# Substitutions in a minibinder against a Prevotella Knr4/Smi1-like protein

A phenylalanine, next to last in its chain and surrounded by glutamates, is the most distinctive residue of this binding site. It offers a nonpolar ring on an otherwise acidic stretch of the target, a Knr4/Smi1-like domain-containing protein from Prevotella.

Target sequence: MINYQITNSAPPITEADILDLEHKIGFCLPADIRNFYLKHNGGKVEEGDRSVYLDDSENEYTLKYIAPIKHSVSSSQYTVEKLWHTFTVEKCLIQKKHIPFAIDGGGFPYCYDAETGHILFANLEHYDNKEDMMELVAKSLTDFINGMKTEEEAFE

The minibinder has 79 residues and meets the target with two helices.

Starting binder: PKPYDEASPEERKLMNIAVFIANWMKHNSEFLSRAAEAVIDAVLRGDLKKARKRADRMRKIIEKLEESLRRLNRALDKL

Structure prediction before any mutation:
Amino acid sequence: MINYQITNSAPPITEADILDLEHKIGFCLPADIRNFYLKHNGGKVEEGDRSVYLDDSENEYTLKYIAPIKHSVSSSQYTVEKLWHTFTVEKCLIQKKHIPFAIDGGGFPYCYDAETGHILFANLEHYDNKEDMMELVAKSLTDFINGMKTEEEAFE
Amino acid sequence: PKPYDEASPEERKLMNIAVFIANWMKHNSEFLSRAAEAVIDAVLRGDLKKARKRADRMRKIIEKLEESLRRLNRALDKL
Repeated sequence: MINYQITNSAPPITEADILDLEHKIGFCLPADIRNFYLKHNGGKVEEGDRSVYLDDSENEYTLKYIAPIKHSVSSSQYTVEKLWHTFTVEKCLIQKKHIPFAIDGGGFPYCYDAETGHILFANLEHYDNKEDMMELVAKSLTDFINGMKTEEEAFE
Repeated sequence: PKPYDEASPEERKLMNIAVFIANWMKHNSEFLSRAAEAVIDAVLRGDLKKARKRADRMRKIIEKLEESLRRLNRALDKL
């Protein structure tokens, strides 16, 4: 259960739109991320006010936006399909099982690991060692979103 | 040195990586600036325990920026 409002979502999508994404990536979306997108087609947590996730080691992970499926909300935002194609097919930086569903403040992707449901941060600075690139952030999409703090809270 | 539009595909990949790192450093520098503002606020309120905790967060951001700079330089050295 998500505790915060998801705002700035793109137009709603249907099951057919999700099927189109699944055809492009070659596998079915797990239920939790599928259901999330049927309710909220991307967006921000509390209008972007909740933008900092602190892991157990107090590493900071910032959130710029959750990428929409099918519809871009602005010229500066990419869809999940575009992010997936860019990072798996064009740049070969992440594995096909990694669904890049969100972007940090500096433009690095957060990925949903389709095998585990874990939320990983793809630290693109480690482009020459893909095994070091993926950093575990949260164990579920729900935990990732519910763990989002304001900057004031994160600085405490 | 060739501009991006005249660079080879291999050179463009390295240029893209350097730009990714620099953009992430820009973001983290802005975050550092806001963390410094939070330290200032805590000091002016007389809450030195909170000021020290917020300063420690700045240290972590600075460490992240130092690593980013090392990686940026490695990418630039290959160009």

All structures and binding effects here are computed, and would need experiments to confirm them. Each step alters the parent sequence, meaning the best design so far, and is compared with it. Substitutions always refer to the binder.

## Step 1: p.Phe31Leu

Phe31, in helix 1, rests against the target's Val52, Glu60, Glu151 and Phe155. In the prediction, p.Phe31Leu likely favors complex formation by a large margin, and it is carried forward.

Leu31 touches only target Thr62. Helix 1 gives up packing against Glu151 and Phe155, while Lys50 and Lys53 in helix 2 gain salt bridges to target Glu152 and Glu58. Removing the bulky ring may let helix 2 settle against this acidic surface.

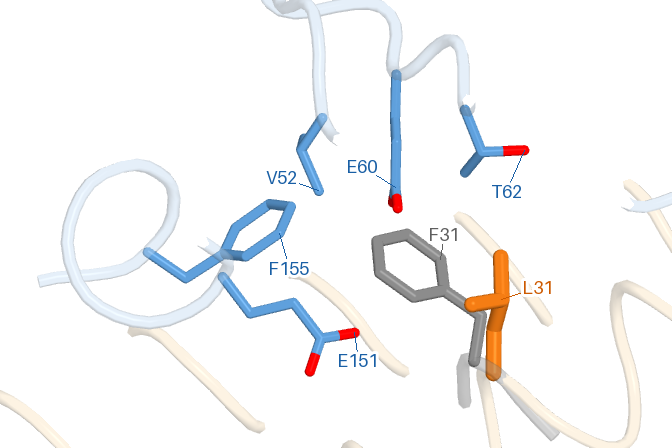
p.Phe31Leu, with the old side chain in gray, the new one in orange, and target Val52, Glu60, Thr62, Glu151 and Phe155 in blue. Dashes in these pictures mark polar contacts in a single prediction; the text counts only contacts that most of the models share.

## Step 2: p.Ile21Lys and p.Arg54Lys

Ile21, in helix 1, lies against target Glu125. Arg54, in helix 2, forms a salt bridge with target Glu152, and both touches Phe155 and hydrogen-bonds to its backbone. Carrying p.Ile21Lys and p.Arg54Lys, the modelled complex appears less stable than that of the parent sequence, which stays.

Lys54 preserves the arginine's contacts, and Lys21 gains salt bridges to target Glu125 and Asp128. However, binder Trp24 loses its hydrogen bond to target Asp104 and its contact with Gly106. This may outweigh the new charge pairs, though neither substitution is tested alone.

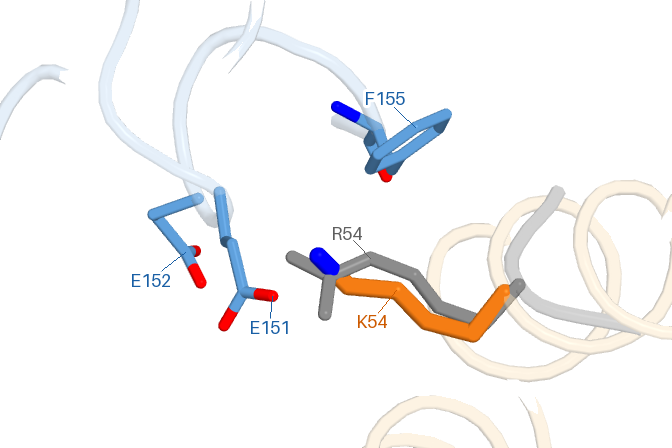
p.Arg54Lys beside target Glu151, Glu152 and Phe155.

## Step 3: p.Ala75Val

Ala75, in helix 2, touches target Tyr127. For the binder in complex with the target, p.Ala75Val is predicted to be affinity-neutral, so alanine stays. Valine meets the same ring, and its extra carbons apparently find nothing more to grip.

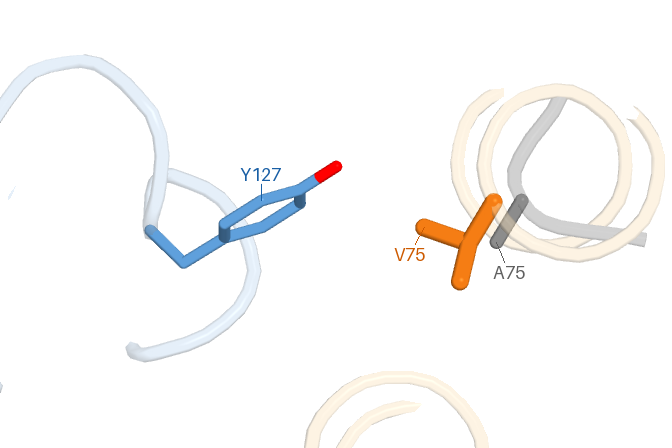
p.Ala75Val beside target Tyr127.

## Step 4: p.Asn16Asp and p.Phe20Tyr

In helix 1, Asn16 grazes target Lys91, while Phe20 sits against Lys91, Phe108 and Leu124. Relative to the parent sequence, p.Asn16Asp with p.Phe20Tyr seems to favor complex formation in the model, and both are kept.

Asp16 forms a salt bridge with Lys91, and Tyr20 retains the contacts with Phe108 and Leu124. Pairing with a positive charge on this mostly acidic site is a plausible source of the gain, but the two contributions cannot be separated.

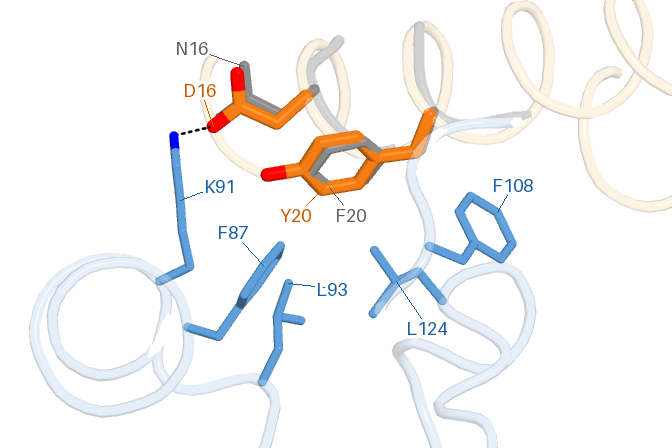
p.Phe20Tyr and p.Asn16Asp with target Phe87, Lys91, Leu93, Phe108 and Leu124.

## Step 5: p.Ile21Trp and p.Lys50Arg

Ile21 contacts target Glu125, and Lys50 pairs with target Glu152. In this model, p.Ile21Trp with p.Lys50Arg appears to leave the binder far worse at binding the target, and neither is kept.

The binder shifts on the target. Trp21 hydrogen-bonds to Glu125, Arg50 finds no lasting partner, and binder Trp24 loses its Asp104 hydrogen bond and Phe108 contact. The large new ring may displace helix 1, although Arg50 could contribute.

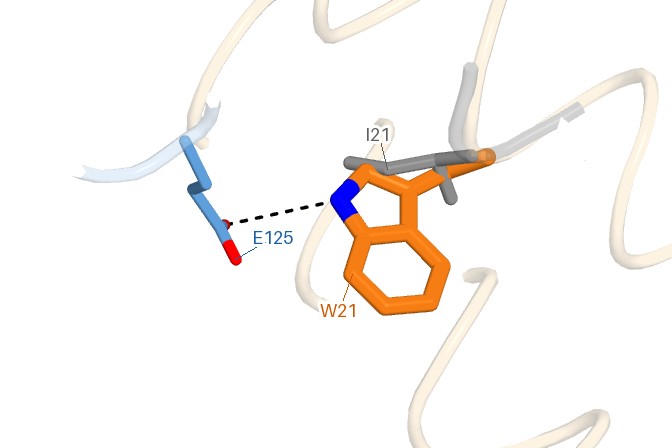
p.Ile21Trp near target Glu125, with the old binder laid onto the new pose.

## Step 6: p.Ile17His

Ile17, in helix 1, leans on target Tyr127. With p.Ile17His in place, the binder is predicted to match the parent sequence, which is retained.

His17 still meets Tyr127, reaches target Asp128 and hydrogen-bonds to the backbone of Glu125. A polar group must shed water to make such a bond, which may cancel the benefit.

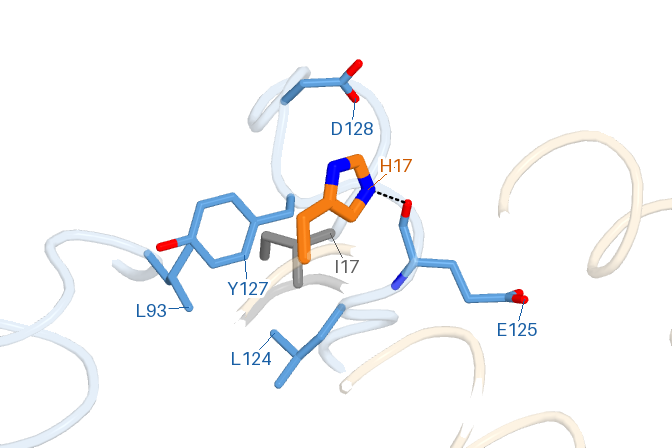
p.Ile17His among target Leu93, Leu124, Glu125, Tyr127 and Asp128.

## Step 7: p.Trp24Tyr

Trp24, in helix 1, hydrogen-bonds to target Asp104 and nestles among Gly106, Phe108, Phe121 and Glu125. As modelled, p.Trp24Tyr likely leaves complex formation unaffected, and tryptophan stays.

Tyr24 reproduces all these contacts. An aromatic ring bearing a hydrogen-bond donor seems sufficient, whether the donor is an indole NH or a phenolic hydroxyl.

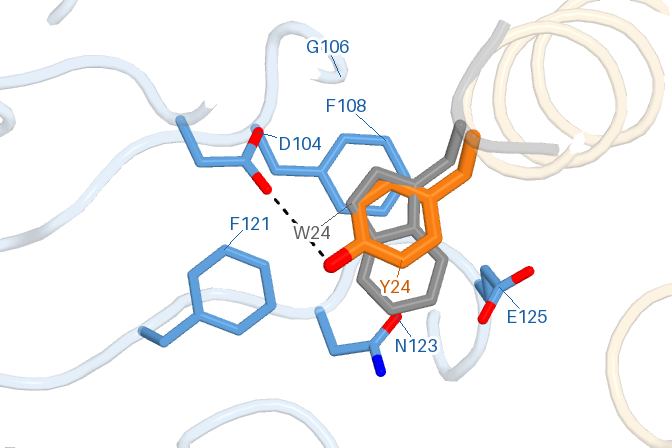
p.Trp24Tyr with target Asp104, Gly106, Phe108, Phe121 and Glu125.

## Step 8: p.Arg57Phe and p.Lys64Arg

In helix 2, Arg57 forms salt bridges with target Glu60 and Glu151 and lies against Phe155, while Lys64 hydrogen-bonds to the Glu60 backbone. Carrying p.Arg57Phe and p.Lys64Arg, the computed complex appears far less stable, so the parent sequence stands.

Phe57 touches Glu60 and Phe155 but cannot pair with a charge, and Arg64 only brushes Glu60. Binder Lys50 and Arg54 also lose their bridges to target Glu152. Lost charge pairing probably explains much of the combined effect.

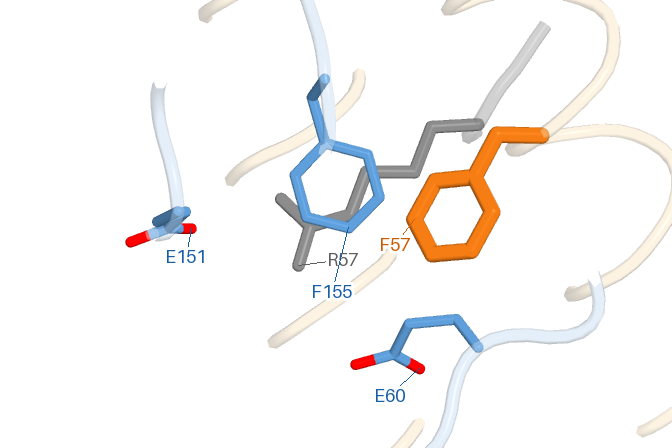
p.Arg57Phe with target Glu60, Glu151 and Phe155.

## Step 9: p.Trp24Thr and p.His27Val

Trp24 occupies the target patch around Asp104 and Phe108. One turn along, His27 hydrogen-bonds to target Thr62 and covers Gly105 and Gly106. Together, p.Trp24Thr and p.His27Val are predicted to be strongly affinity-reducing, and both are dropped.

Thr24 reaches only Phe108 and Glu125, Val27 reaches only Gly105, and both hydrogen bonds vanish. Short, branched side chains probably cannot cover a glycine-lined surface as flat rings do.

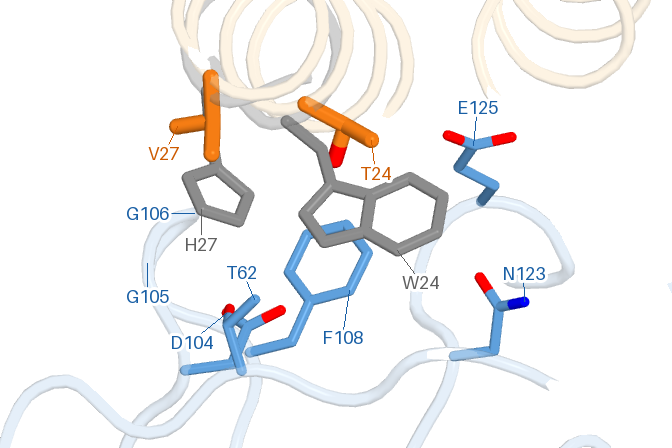
p.Trp24Thr and p.His27Val with target Thr62, Asp104, Gly105, Gly106, Phe108 and Glu125.

## Step 10: p.Lys78Phe

Lys78, at the end of helix 2, hydrogen-bonds to target Tyr127. Relative to the parent sequence, p.Lys78Phe seems to leave predicted complex formation unaffected, and it is not adopted.

Phe78 hardly reaches Tyr127, but binder Ala75 gains contact with that ring and Arg71 pairs with target Asp128. These gains may offset the lost bond.

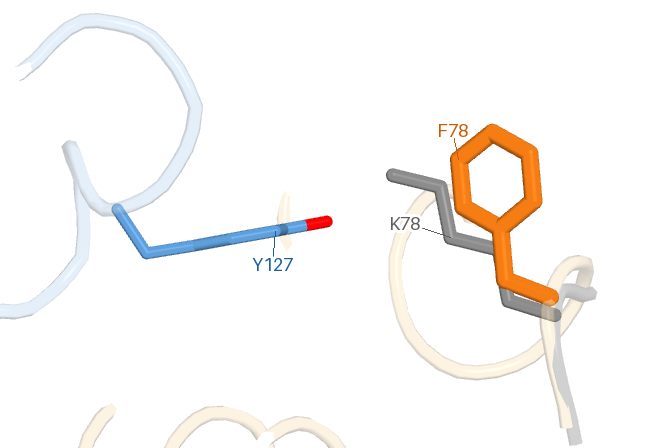
p.Lys78Phe beside target Tyr127.

## Step 11: p.Leu31Lys and p.Arg54Tyr

Leu31 lightly contacts target Glu60, Thr62 and Glu151, while Arg54 holds Glu152 and Phe155. In this model, p.Leu31Lys with p.Arg54Tyr appears to make binding much weaker, and the pair is discarded.

Lys31 gains a salt bridge to Glu60 and a hydrogen bond to Thr62, while binder His27 loses its packing against Thr62. Tyr54 touches Phe155 but lacks the arginine's polar bonds. The cost could come from confining a charge at position 31, from the ring at 54, or from both.

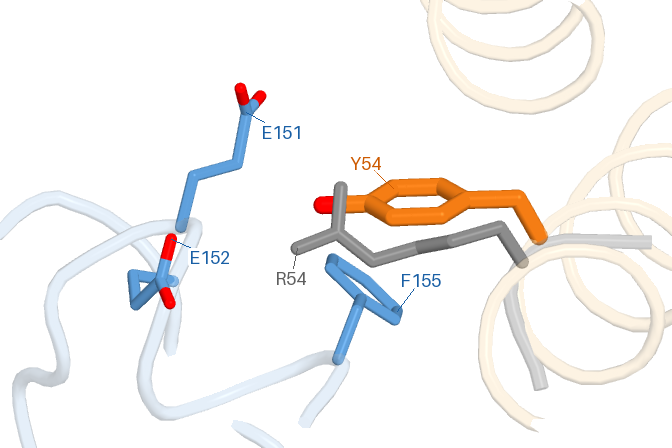
p.Arg54Tyr with target Glu151, Glu152 and Phe155.

## Step 12: p.Arg57Leu

Arg57 spans target Glu60 and Glu151 alongside Phe155. With p.Arg57Leu in place, the binder is expected to fall far short of the parent sequence, so arginine stays.

Leu57 keeps only the Phe155 contact. This single substitution suggests that nonpolar packing here cannot replace the salt bridges.

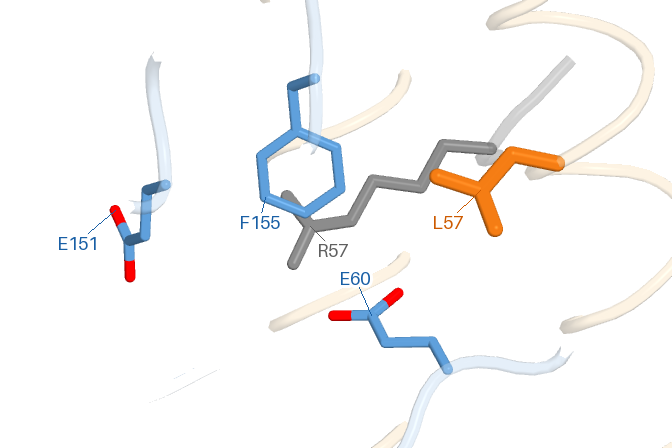
p.Arg57Leu with target Glu60, Glu151 and Phe155.

## Step 13: p.Lys50Ser

Lys50 makes a salt bridge with target Glu152. By computation, p.Lys50Ser likely leaves complex formation unaffected, and the parent sequence is unchanged.

Ser50 makes no persistent contact with the target. The bridge therefore seems to be worth little, as is common for charge pairs that compete with water.

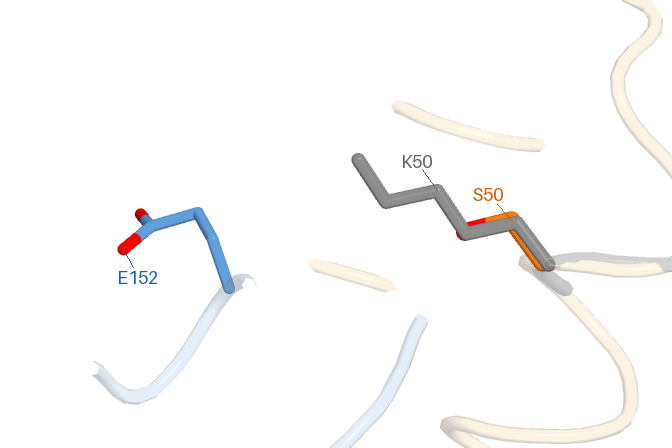
p.Lys50Ser near target Glu152.

## Step 14: p.Arg57Glu

The substitution p.Arg57Glu reverses the charge that pairs with target Glu60 and Glu151. Carrying it, the modelled complex appears far less stable than that of the parent sequence, and it is set aside.

Glu57 still touches target Phe155 but places a negative charge close to Glu60. Repulsion probably adds to the loss of both salt bridges.

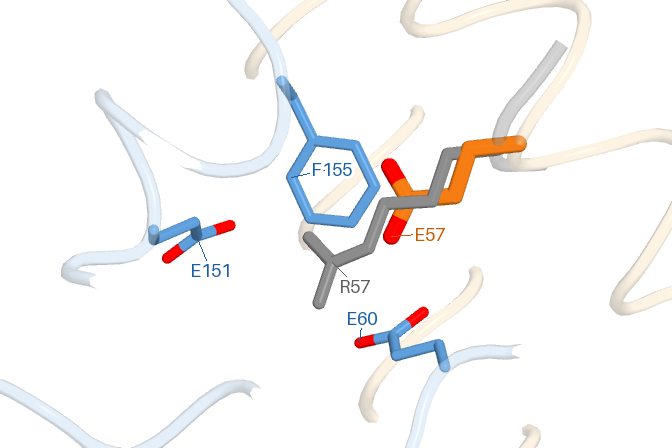
p.Arg57Glu with target Glu60, Glu151 and Phe155.

## Step 15: p.Arg57Lys

The substitution p.Arg57Lys conserves the positive charge that faces target Glu60 and Glu151. It is predicted to be a strongly affinity-reducing change and is not kept.

Lys57 pairs with Glu60 and touches target Phe155, but misses Glu151. Charge alone seems insufficient: arginine's longer reach and broad guanidinium group likely let it engage both carboxylates at once.

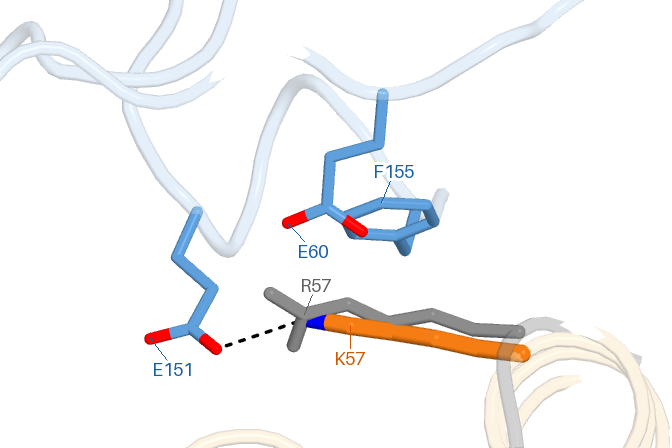
p.Arg57Lys with target Glu60, Glu151 and Phe155.

## Step 16: p.Leu31Asn

Leu31 only skims target Glu60, Thr62 and Glu151. Relative to the parent sequence, p.Leu31Asn seems to disfavor complex formation in the model, so leucine remains.

Asn31 makes faint contact with Glu60 and Thr62, and binder Lys64 loses its hydrogen bond to the Glu60 backbone. An amide may pay for leaving water here without gaining a good partner, a cost that leucine avoids.

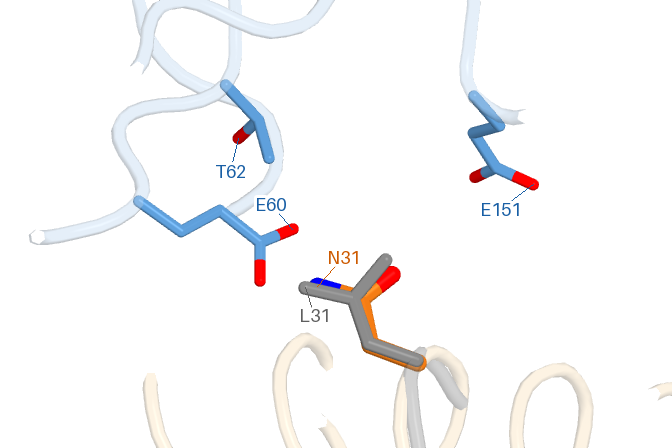
p.Leu31Asn with target Glu60, Thr62 and Glu151.

## Step 17: p.Arg71His

Arg71, in helix 2, lies against the target's loop residues Glu125 and His126. In this model, p.Arg71His appears to leave the binder better at binding the target, and it joins the parent sequence.

His71 touches only Glu125, and binder Tyr20 loses contact with target Phe108. The contacts do not explain this gain.

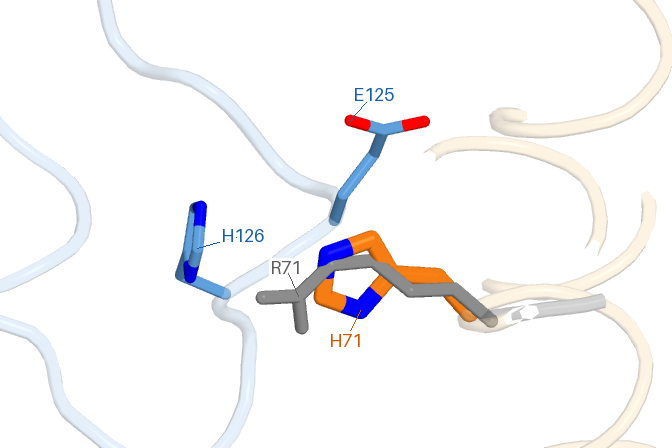
p.Arg71His beside target Glu125 and His126.

## Step 18: p.Lys50Tyr

Lys50 still pairs with target Glu152. With p.Lys50Tyr in place, the binder is predicted to underperform the parent sequence, and lysine is retained.

Tyr50 grazes target Phe155 and Glu156, while binder Arg54 switches from Glu152 to Glu151 and loses its backbone hydrogen bond. Since serine is tolerated at position 50, the bulky ring is a likelier cause than the missing charge.

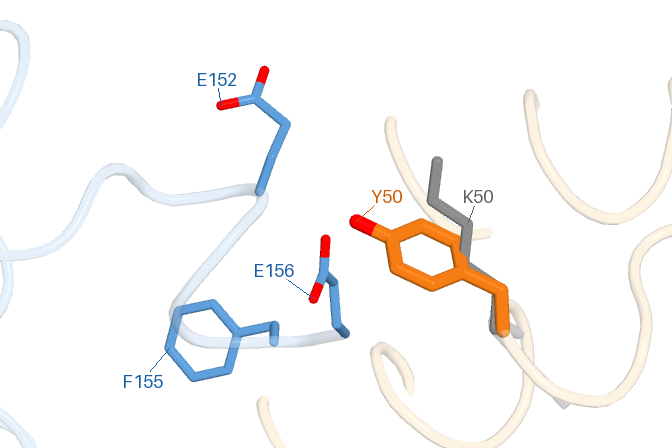
p.Lys50Tyr with target Glu152, Phe155 and Glu156.

## Step 19: p.Arg54Glu

Arg54 bridges to target Glu152 and engages Phe155 through packing and a backbone hydrogen bond. In the prediction, p.Arg54Glu likely leaves complex formation unaffected, and arginine stays.

Glu54 keeps only the packing, while binder Lys50 takes over the hydrogen bond to Phe155. This compensation may be why a charge reversal is tolerated here but not at position 57.

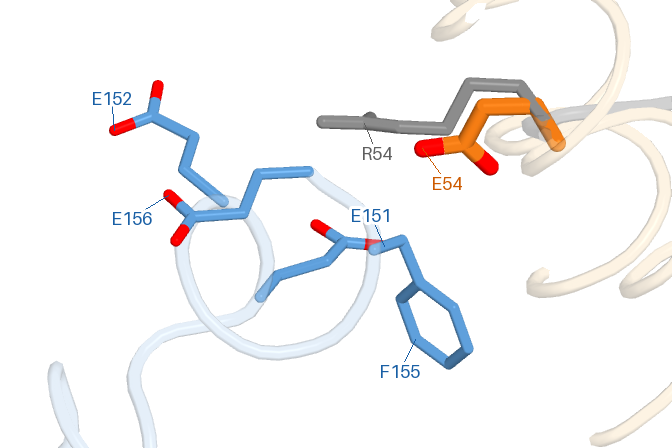
p.Arg54Glu with target Glu151, Glu152, Phe155 and Glu156.

## The resulting design

The best design overall carries p.Asn16Asp, p.Phe20Tyr, p.Phe31Leu and p.Arg71His. It is predicted to bind far better than the starting binder, and its interface is modelled with confidence.

Final binder: PKPYDEASPEERKLMDIAVYIANWMKHNSELLSRAAEAVIDAVLRGDLKKARKRADRMRKIIEKLEESLRHLNRALDKL

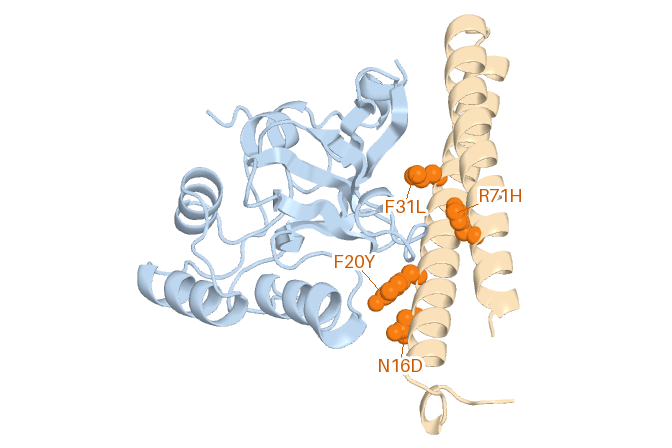
The whole final complex, with the target in pale blue, the binder in pale orange and the side chains that differ from the start as orange spheres.

## What this target wants from a binder

On helix 2, the predictions most clearly favor arginine at position 57, bridging target Glu60 and Glu151 beside Phe155. Leucine, glutamate and even lysine are far poorer there. Histidine is preferred to arginine at 71. The salt bridges from positions 50 and 54 each seem dispensable, though tyrosine at 50 is best avoided.

On helix 1, the predictions favor tryptophan or tyrosine at 24, donating a hydrogen bond to target Asp104, with His27 lying over the neighboring target glycines. Shrinking both together is costly. Position 31 does best with a medium-sized nonpolar side chain, leucine, in preference to phenylalanine or asparagine. Binder Asp16 and Tyr20 are favored as a pair near target Lys91. Isoleucine remains the safer choice at 21, because the variants with lysine or tryptophan there, each carrying a second substitution, lose the bond from Trp24 to target Asp104 and are predicted to bind more weakly.